# Recognizing an exposed hydrophobic patch on an ACB domain

A binder for this site must cover greasy, flexible side chains while accommodating the charges beside them. The target, an ACB domain-containing protein from Pleosporales, presents a methionine-bearing loop next to a helical surface that carries a phenylalanine and lysines. The binder is an antibody Fv. All structures and binding effects described here are inferred by computation, not observed in experiments.

Target sequence: MPSAKFEEVYKKTREIKTGPSNDDLLNLYAYAKVAQGEDIEKAPKPGMMDFTGKAKRKRWQEVVDANTSQADAEKKYIELGESLIKTHLK

Starting design: VH: EVQLVQSGAEVKKPGSSVKVSCKASGGSFGKYLTSWVRQAPGQGLEWMGGIVAGYNVENYAQKFQGRVTITADESTSTAYMELSSLRSEDTAVYYCARSNTKLGLRFDSWGQGTLVTVSS VL: NFMLTQPHSVSESPGKTVTISCTRSSGSIGSGDVYWYQQRPGSAPTTVIYRNNKRPSGVPDRFSGSIDSSSNSASLTISGLKTEDEADYYCQSYDDGLDSLVFGGGTKLTVL

Predicted structure:
Amino acid sequence: MPSAKFEEVYKKTREIKTGPSNDDLLNLYAYAKVAQGEDIEKAPKPGMMDFTGKAKRKRWQEVVDANTSQADAEKKYIELGESLIKTHLK
Amino acid sequence: EVQLVQSGAEVKKPGSSVKVSCKASGGSFGKYLTSWVRQAPGQGLEWMGGIVAGYNVENYAQKFQGRVTITADESTSTAYMELSSLRSEDTAVYYCARSNTKLGLRFDSWGQGTLVTVSS
Amino acid sequence: NFMLTQPHSVSESPGKTVTISCTRSSGSIGSGDVYWYQQRPGSAPTTVIYRNNKRPSGVPDRFSGSIDSSSNSASLTISGLKTEDEADYYCQSYDDGLDSLVFGGGTKLTVL
Repeated sequence: MPSAKFEEVYKKTREIKTGPSNDDLLNLYAYAKVAQGEDIEKAPKPGMMDFTGKAKRKRWQEVVDANTSQADAEKKYIELGESLIKTHLK
Repeated sequence: EVQLVQSGAEVKKPGSSVKVSCKASGGSFGKYLTSWVRQAPGQGLEWMGGIVAGYNVENYAQKFQGRVTITADESTSTAYMELSSLRSEDTAVYYCARSNTKLGLRFDSWGQGTLVTVSS
Repeated sequence: NFMLTQPHSVSESPGKTVTISCTRSSGSIGSGDVYWYQQRPGSAPTTVIYRNNKRPSGVPDRFSGSIDSSSNSASLTISGLKTEDEADYYCQSYDDGLDSLVFGGGTKLTVL
């Protein structure tokens, strides 16, 4: 189960409407999936036209392939999320 | 509106590799699918694969899996297609092609073509 | 995967109408959009129909596309044929569920 701090940052990052780069958004997505214990092998594969979905799955797979633990993914999410909140949400 | 300019013709020996470039100008690059399509002499069109550079996401036709590598350099707006283990039947004109709409799978703009000849 | 089959050649006189068929071998023609390309000798292809029946800017309205689910095919229809329409024509389709993008074998149109 992710920590209360993770849940707090997760809610606040979803309030950011514009500003973060695509790379930052892909990293937030992938770190959240791993922190939440999602199984990439059970996730539906995106179709040929769904390039955004393909990019999300690719970044998620990279985080999994790096052997990122749920705890480490949570930490990375909080660090990136707090930085983006400070920059783009007031 | 986008113009696609490809590298020049190449003559290759069987068993070697070829890398063809495709530079996009006159528009945005990273959010568009850039595809590679080949055409052997007197034959039809054959899709090989494509890449969306801004997402660094590629897709390959099953026939070419393991022999083709498609890459892109967003800073130069250039896509690349490398075909390895060349055979005589790989002799073809290789086109890059692109949608005029973001992330489209249609081919609205085409490069001039690059003739790759594989002969001993 | 699936194949798209086109007649090897068709011919017709100026001013007349020609229809070029594109038949899908397996699965439904309706499972993916169909595109049509014109290629003159020595030139790269150009799009004449996208998303089954739509024309890019600059393509005359005498070019039209259609889908027929009963014959599992798409068609390119060219009315008021002109000698400049003489070219090779390719259909192309993709199927999102199969992650597959396929060209037809091409049709040589001769305008006599």

The prefixes H: and L: mark the binder's heavy and light chains, and target residues have no prefix. Numbering is sequential along each chain. Each trial mutates the incumbent, the best design so far.

At the start, H:Leu33, H:Val52 and H:Leu103 pack against Phe51. Framework residue H:Trp47 meets Met48, while H:Leu105 and L:Tyr94 meet Met49.

## Trial 1. L:Y94S and L:D99V

In CDR-L3, L:Tyr94 packs against Met49. L:Asp99 touches Met48, hydrogen-bonds to its backbone and forms a salt bridge with Lys54. Once L:Y94S and L:D99V are made, the predicted interaction is undermined, and the incumbent stays.

The variant has no reliable pose. Losing either the ring or the carboxylate could account for the decline.

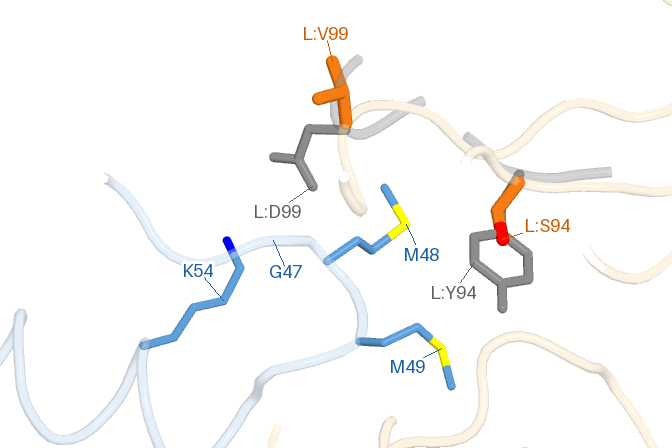
L:Y94S and L:D99V laid onto the incumbent's pose near Gly47, Met48, Met49 and Lys54, with old side chains gray, new ones orange and target residues blue. The close-ups each come from a single predicted structure, whose polar contacts are dashed; the description keeps to bonds found in a majority of the models.

## Trial 2. H:Y55F and H:N56S

In CDR-H2, H:Tyr55 rests on Ala55, and H:Asn56 makes a backbone hydrogen bond to Lys58. H:Y55F with H:N56S is expected to leave the strength of the complex about unchanged, and the pair is not adopted.

H:Phe55 reaches Phe51 as well as Ala55, and H:Ser56 keeps the backbone bond. Elsewhere, L:Asp99 loses its hold on Met48, so gains and losses may cancel.

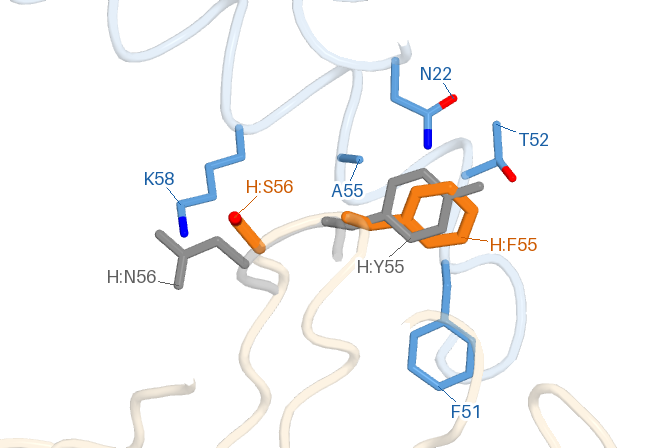
H:Y55F and H:N56S with Asn22, Phe51, Thr52, Ala55 and Lys58.

## Trial 3. H:V57K and L:D99T

H:Val57 lies against Lys54 and Ala55, and L:Asp99 pairs with the same lysine. Incorporating H:V57K and L:D99T is predicted to reduce affinity, so both are dropped.

The complex cannot be modelled with confidence. Adding a positive charge near Lys54 while removing its acidic partner is plausibly unfavorable.

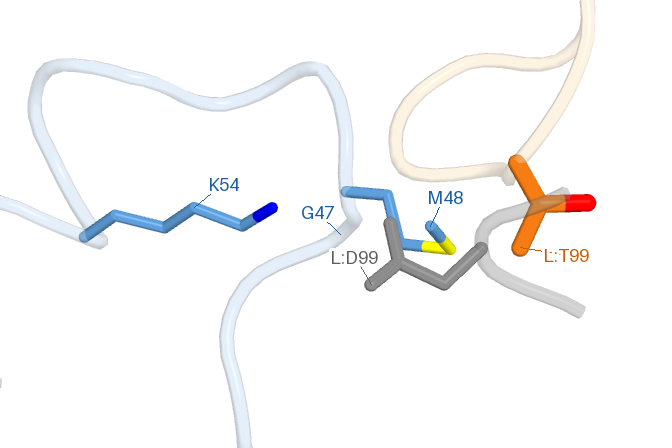
L:D99T with Gly47, Met48 and Lys54.

## Trial 4. H:V52I and L:D99V

H:V52I enlarges a side chain that touches Phe51, and L:D99V removes the carboxylate facing Lys54. On evaluation, this binder is predicted to bind more weakly than the incumbent, which remains.

Its placement is uncertain. As in trials 1 and 3, L:Asp99 is replaced, making it a suspect, but a second mutation again confounds the comparison.

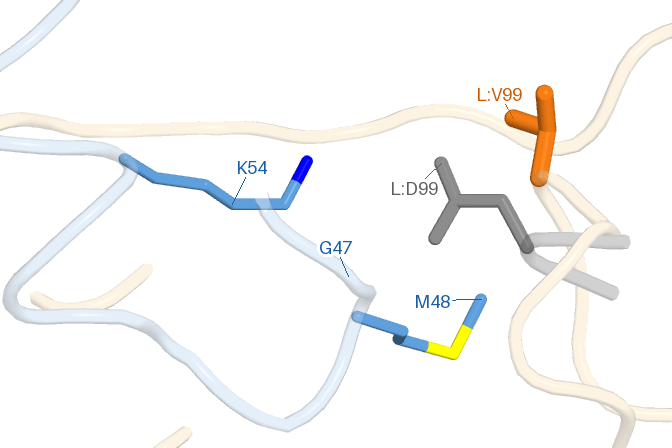
L:D99V laid onto the incumbent's pose near Gly47, Met48 and Lys54.

## Trial 5. H:L105I

H:Leu105 in CDR-H3 packs against Met49. Once H:L105I is made, the modelled interaction is preserved at about the incumbent's level, and leucine is retained.

Isoleucine also meets Met49. The flexible methionine can probably adapt to either branching pattern.

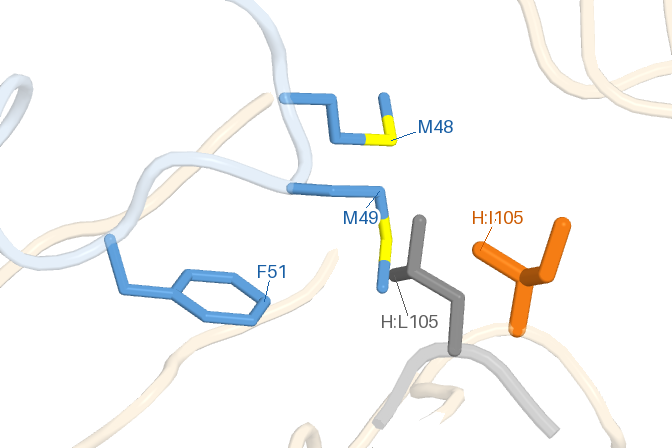
H:L105I with Met48, Met49 and Phe51.

## Trial 6. H:L103E and H:G104D

H:Leu103 contacts Phe51, whereas H:Gly104 has no consistent target contact. H:L103E with H:G104D is expected to strengthen the complex, and this design becomes the incumbent.

Both acidic residues merely graze Met49. H:Tyr55 gains packing against Phe51 and Thr52, while H:Leu33 leaves Phe51 and L:Asp99 loses its hydrogen bond to Met48. These contacts do not clearly explain the gain. A changed loop conformation or long-range attraction to the lysines might contribute.

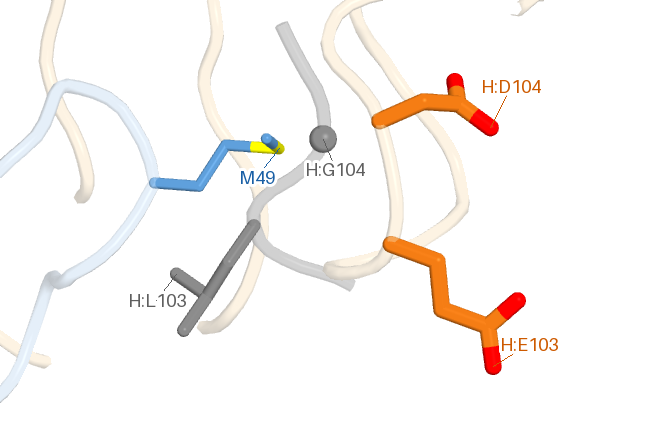
H:L103E and H:G104D near Met49, with the old binder laid onto the new pose.

## Trial 7. H:E58P

In the new incumbent, H:Glu58 forms a salt bridge with the target's Lys58. Incorporating H:E58P is predicted to reduce affinity, and glutamate stays.

No dependable pose emerges. Proline removes the charge, but it also constrains the backbone and lacks an amide hydrogen, so the cost could be electrostatic or conformational.

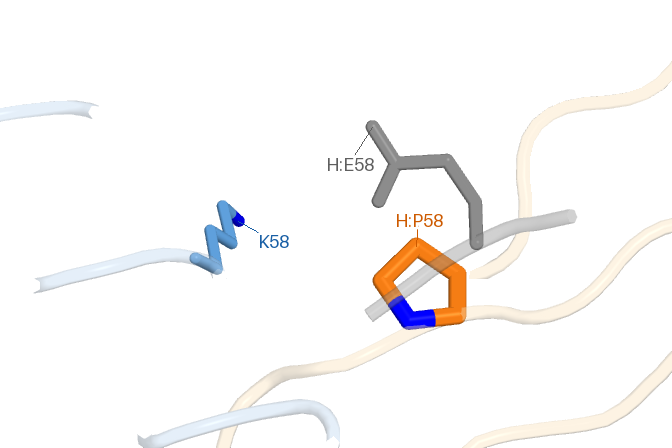
H:E58P with the target's Lys58.

## Trial 8. L:D96S and L:D99I

L:Asp96 sits against Gly47 and hydrogen-bonds to the Met48 backbone, while L:Asp99 pairs with Lys54. Evaluated with L:D96S and L:D99I, the binder is predicted to bind far more weakly than the incumbent and is discarded.

The new contacts cannot be assigned reliably. The pair removes both carboxylates, which probably help position CDR-L3 against the target loop.

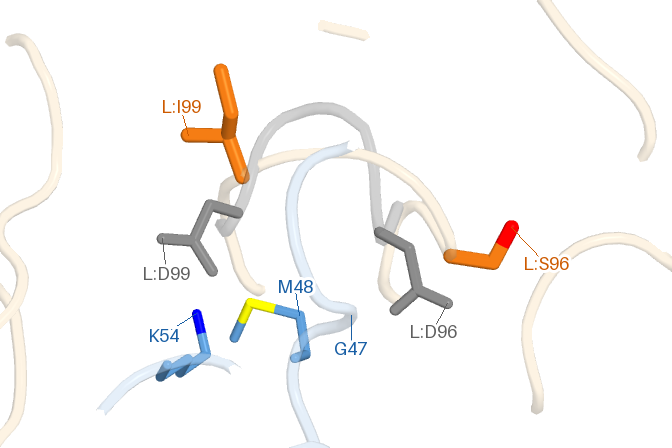
L:D96S and L:D99I laid onto the incumbent's pose near Gly47, Met48 and Lys54.

## Trial 9. H:N59F

H:Asn59 in CDR-H2 only brushes Met48 and Lys54. Once H:N59F is made, the predicted interaction is greatly strengthened, giving a new incumbent.

H:Phe59 packs against both Met48 and Phe51. Aromatic rings associate favorably with methionine sulfur and with other rings, so this one likely buries nonpolar surface that the small amide leaves uncovered. Here the gain belongs to a single mutation.

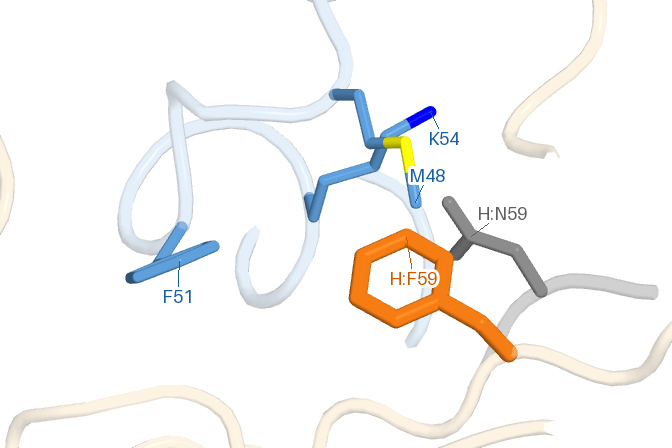
H:N59F with Met48, Phe51 and Lys54.

## Trial 10. H:E58Y and L:D96M

H:Glu58 now makes only glancing contact with Lys58, while L:Asp96 still touches Gly47 and bonds to the Met48 backbone. H:E58Y with L:D96M is expected to weaken the complex, and neither is kept.

H:Tyr58 scarcely reaches Lys58. L:Met96 packs against Gly47 and Met48, but the hydrogen bond is gone. The added packing may not repay that loss, although removing the charge of H:Glu58 could also matter.

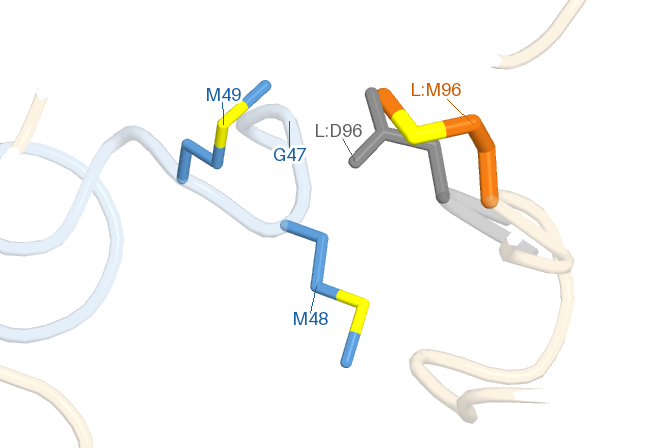
L:D96M with Gly47, Met48 and Met49.

## Trial 11. H:N56D

H:Asn56 holds Lys58 through a backbone hydrogen bond. Incorporating H:N56D is predicted not to alter affinity appreciably, so the incumbent stands.

H:Asp56 keeps that bond and adds a salt bridge to Lys58. An ion pair must compete with hydration of its charges, which may explain why this one brings no clear benefit.

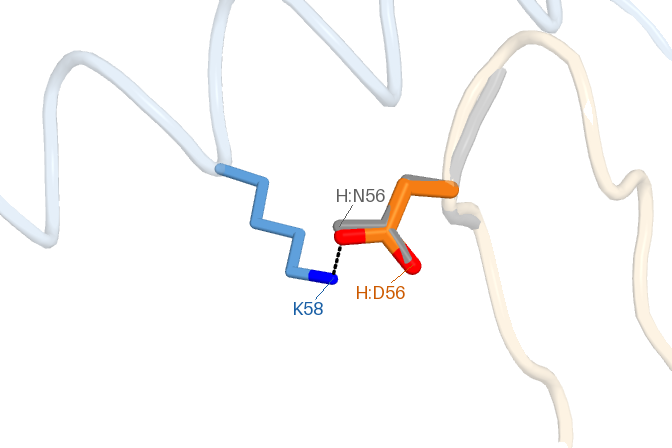
H:N56D with Lys58.

## Trial 12. H:V52F and H:Y55F

H:Val52 touches Phe51, and H:Tyr55 covers Phe51 and Thr52. Evaluated with H:V52F and H:Y55F, the binder is predicted to bind far more weakly than the incumbent and is set aside.

H:Phe52 still meets Phe51, but H:Phe55 lies against Asn22 and Ala55 instead. Since H:Y55F is tolerated in trial 2, crowding by H:Phe52 is the likelier cause, though the backgrounds differ.

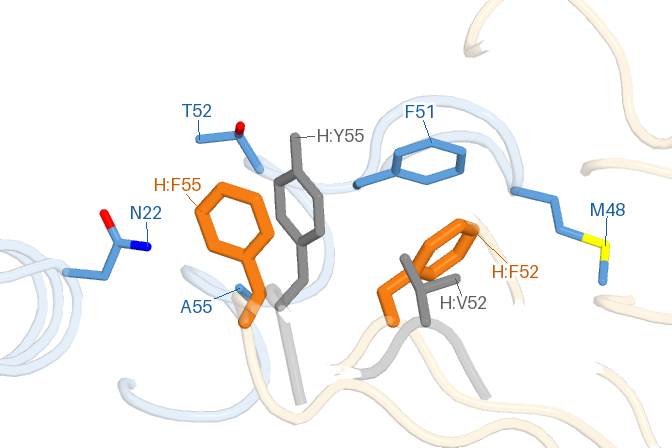
H:V52F and H:Y55F with Asn22, Met48, Phe51, Thr52 and Ala55.

## Trial 13. H:V52I and H:D104G

H:Val52 packs against Phe51, whereas H:Asp104 only skims Met49. Once H:V52I and the reversion H:D104G are made, the predicted interaction is severely undermined, and the incumbent stays.

H:Ile52 keeps contact with Phe51, and H:Gly104 remains marginal. Phe51 gains H:Leu33 and H:Thr101 as partners but loses H:Phe59. Extra bulk at H:52 or a looser CDR-H3 may disrupt that aromatic contact.

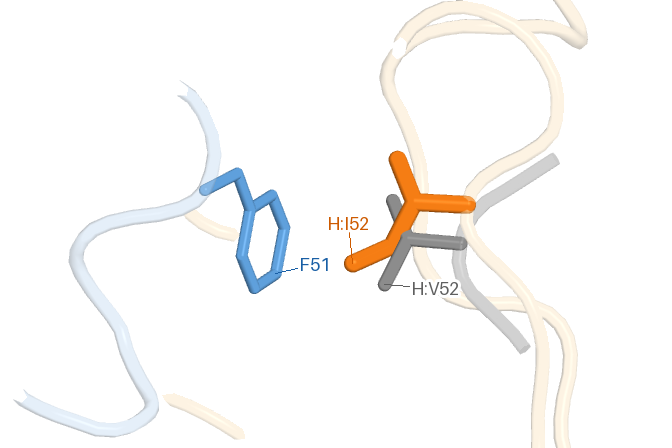
H:V52I with Phe51.

## Trial 14. H:Y55L and H:N56Y

H:Tyr55 rests on Phe51 and Thr52, and H:Asn56 has its backbone bond to Lys58. H:Y55L with H:N56Y is expected to strengthen the complex, and both pass into the incumbent.

H:Leu55 packs against Phe51 and Ala55. H:Tyr56 keeps the backbone bond and reaches Asp23. In addition, H:Gly54 forms a backbone hydrogen bond to Asn22, and H:Leu33 and H:Leu105 close onto Phe51. The pair seems to extend the interface while tightening its center, but neither mutation can be credited alone.

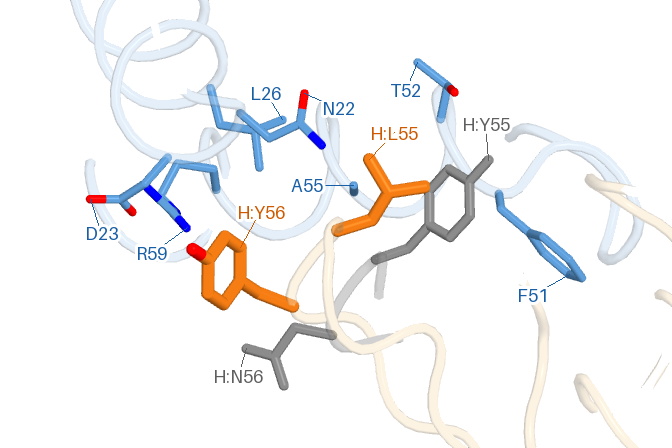
H:Y55L and H:N56Y with Asn22, Asp23, Leu26, Phe51, Thr52, Ala55 and Arg59.

## Trial 15. L:D99T

L:Asp99 retains its salt bridge with Lys54. Incorporating L:D99T is predicted to reduce affinity, so aspartate is kept.

L:Thr99 hydrogen-bonds to Lys54. L:Tyr94 gains contact with Met48, but H:Phe59 loses it, and H:Leu55 leaves Ala55. A neutral hydrogen bond apparently cannot replace this ion pair, consistent with every earlier replacement of L:Asp99.

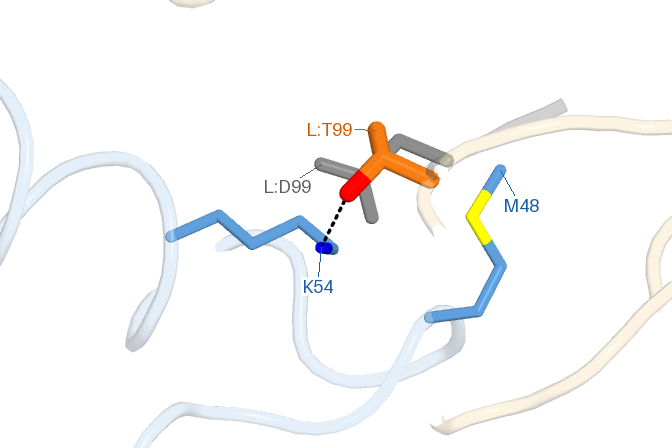
L:D99T with Met48 and Lys54.

## Trial 16. H:V57D and L:Y94M

H:Val57 lies against Lys54, and L:Tyr94 against Met49. Evaluated with H:V57D and L:Y94M, the binder is predicted to bind far more weakly than the incumbent, which is retained.

The pose is too uncertain to interpret. Valine may suit the hydrocarbon stem of Lys54 better than a side chain of either charge, but losing the tyrosine ring could equally be responsible.

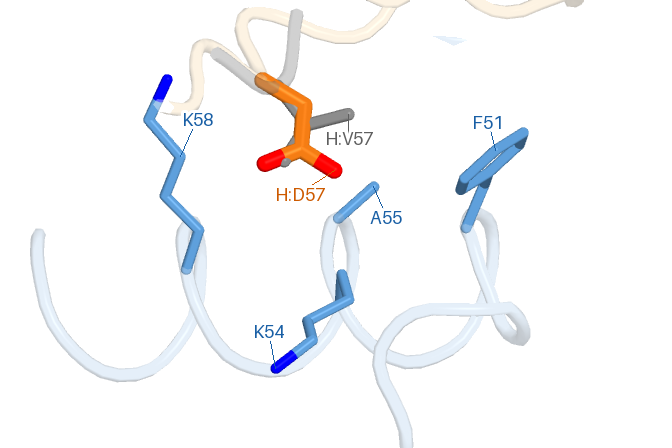
H:V57D laid onto the incumbent's pose near Phe51, Lys54, Ala55 and Lys58.

## The final design

The best design is that of trial 14, carrying H:Y55L, H:N56Y, H:N59F, H:L103E and H:G104D. It is predicted to bind far better than the starting design, and its interface is modelled with confidence.

Final sequence: VH: EVQLVQSGAEVKKPGSSVKVSCKASGGSFGKYLTSWVRQAPGQGLEWMGGIVAGLYVEFYAQKFQGRVTITADESTSTAYMELSSLRSEDTAVYYCARSNTKEDLRFDSWGQGTLVTVSS VL: NFMLTQPHSVSESPGKTVTISCTRSSGSIGSGDVYWYQQRPGSAPTTVIYRNNKRPSGVPDRFSGSIDSSSNSASLTISGLKTEDEADYYCQSYDDGLDSLVFGGGTKLTVL

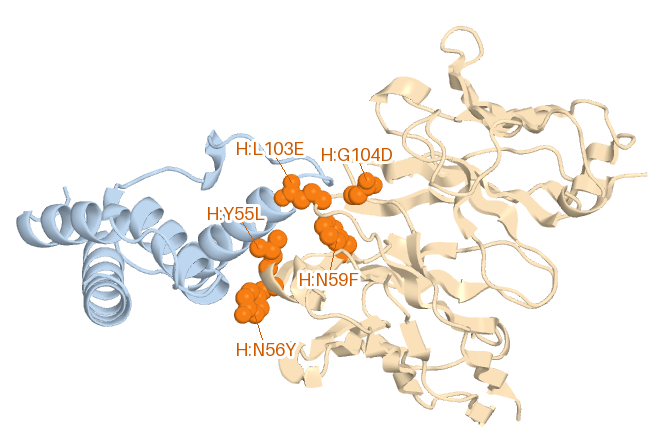
The final complex, with the target pale blue, the binder pale orange and side chains that differ from the start as orange spheres.

## What this target wants from a binder

The predictions favor a fitted hydrophobic enclosure for Met48, Met49 and Phe51. The clearest gain comes from an aromatic ring at H:59 that spans Met48 and Phe51. Aliphatic residues at H:33, H:52, H:55 and H:105 surround Phe51, while H:Trp47, H:Leu105, L:Tyr94 and L:Leu101 cover the methionines. Leucine at H:55 is favored together with tyrosine at H:56, which reaches Asp23.

At the rim, the predictions favor aspartate at L:99 for Lys54 and, less conclusively, aspartate at L:96 for the Met48 backbone and glutamate at H:58 for Lys58. H:Glu103 and H:Asp104 are favored as a pair for unclear reasons, even though H:Glu103 ends up near the like charge of Asp50. An extra salt bridge from H:56 offers no evident advantage.

The changes to avoid are neutralizing L:99 and placing proline at H:58. Enlarging H:Val52, charging H:57 and replacing L:Tyr94 or L:Asp96 also accompany weaker predicted binding, although that evidence comes only from paired mutations.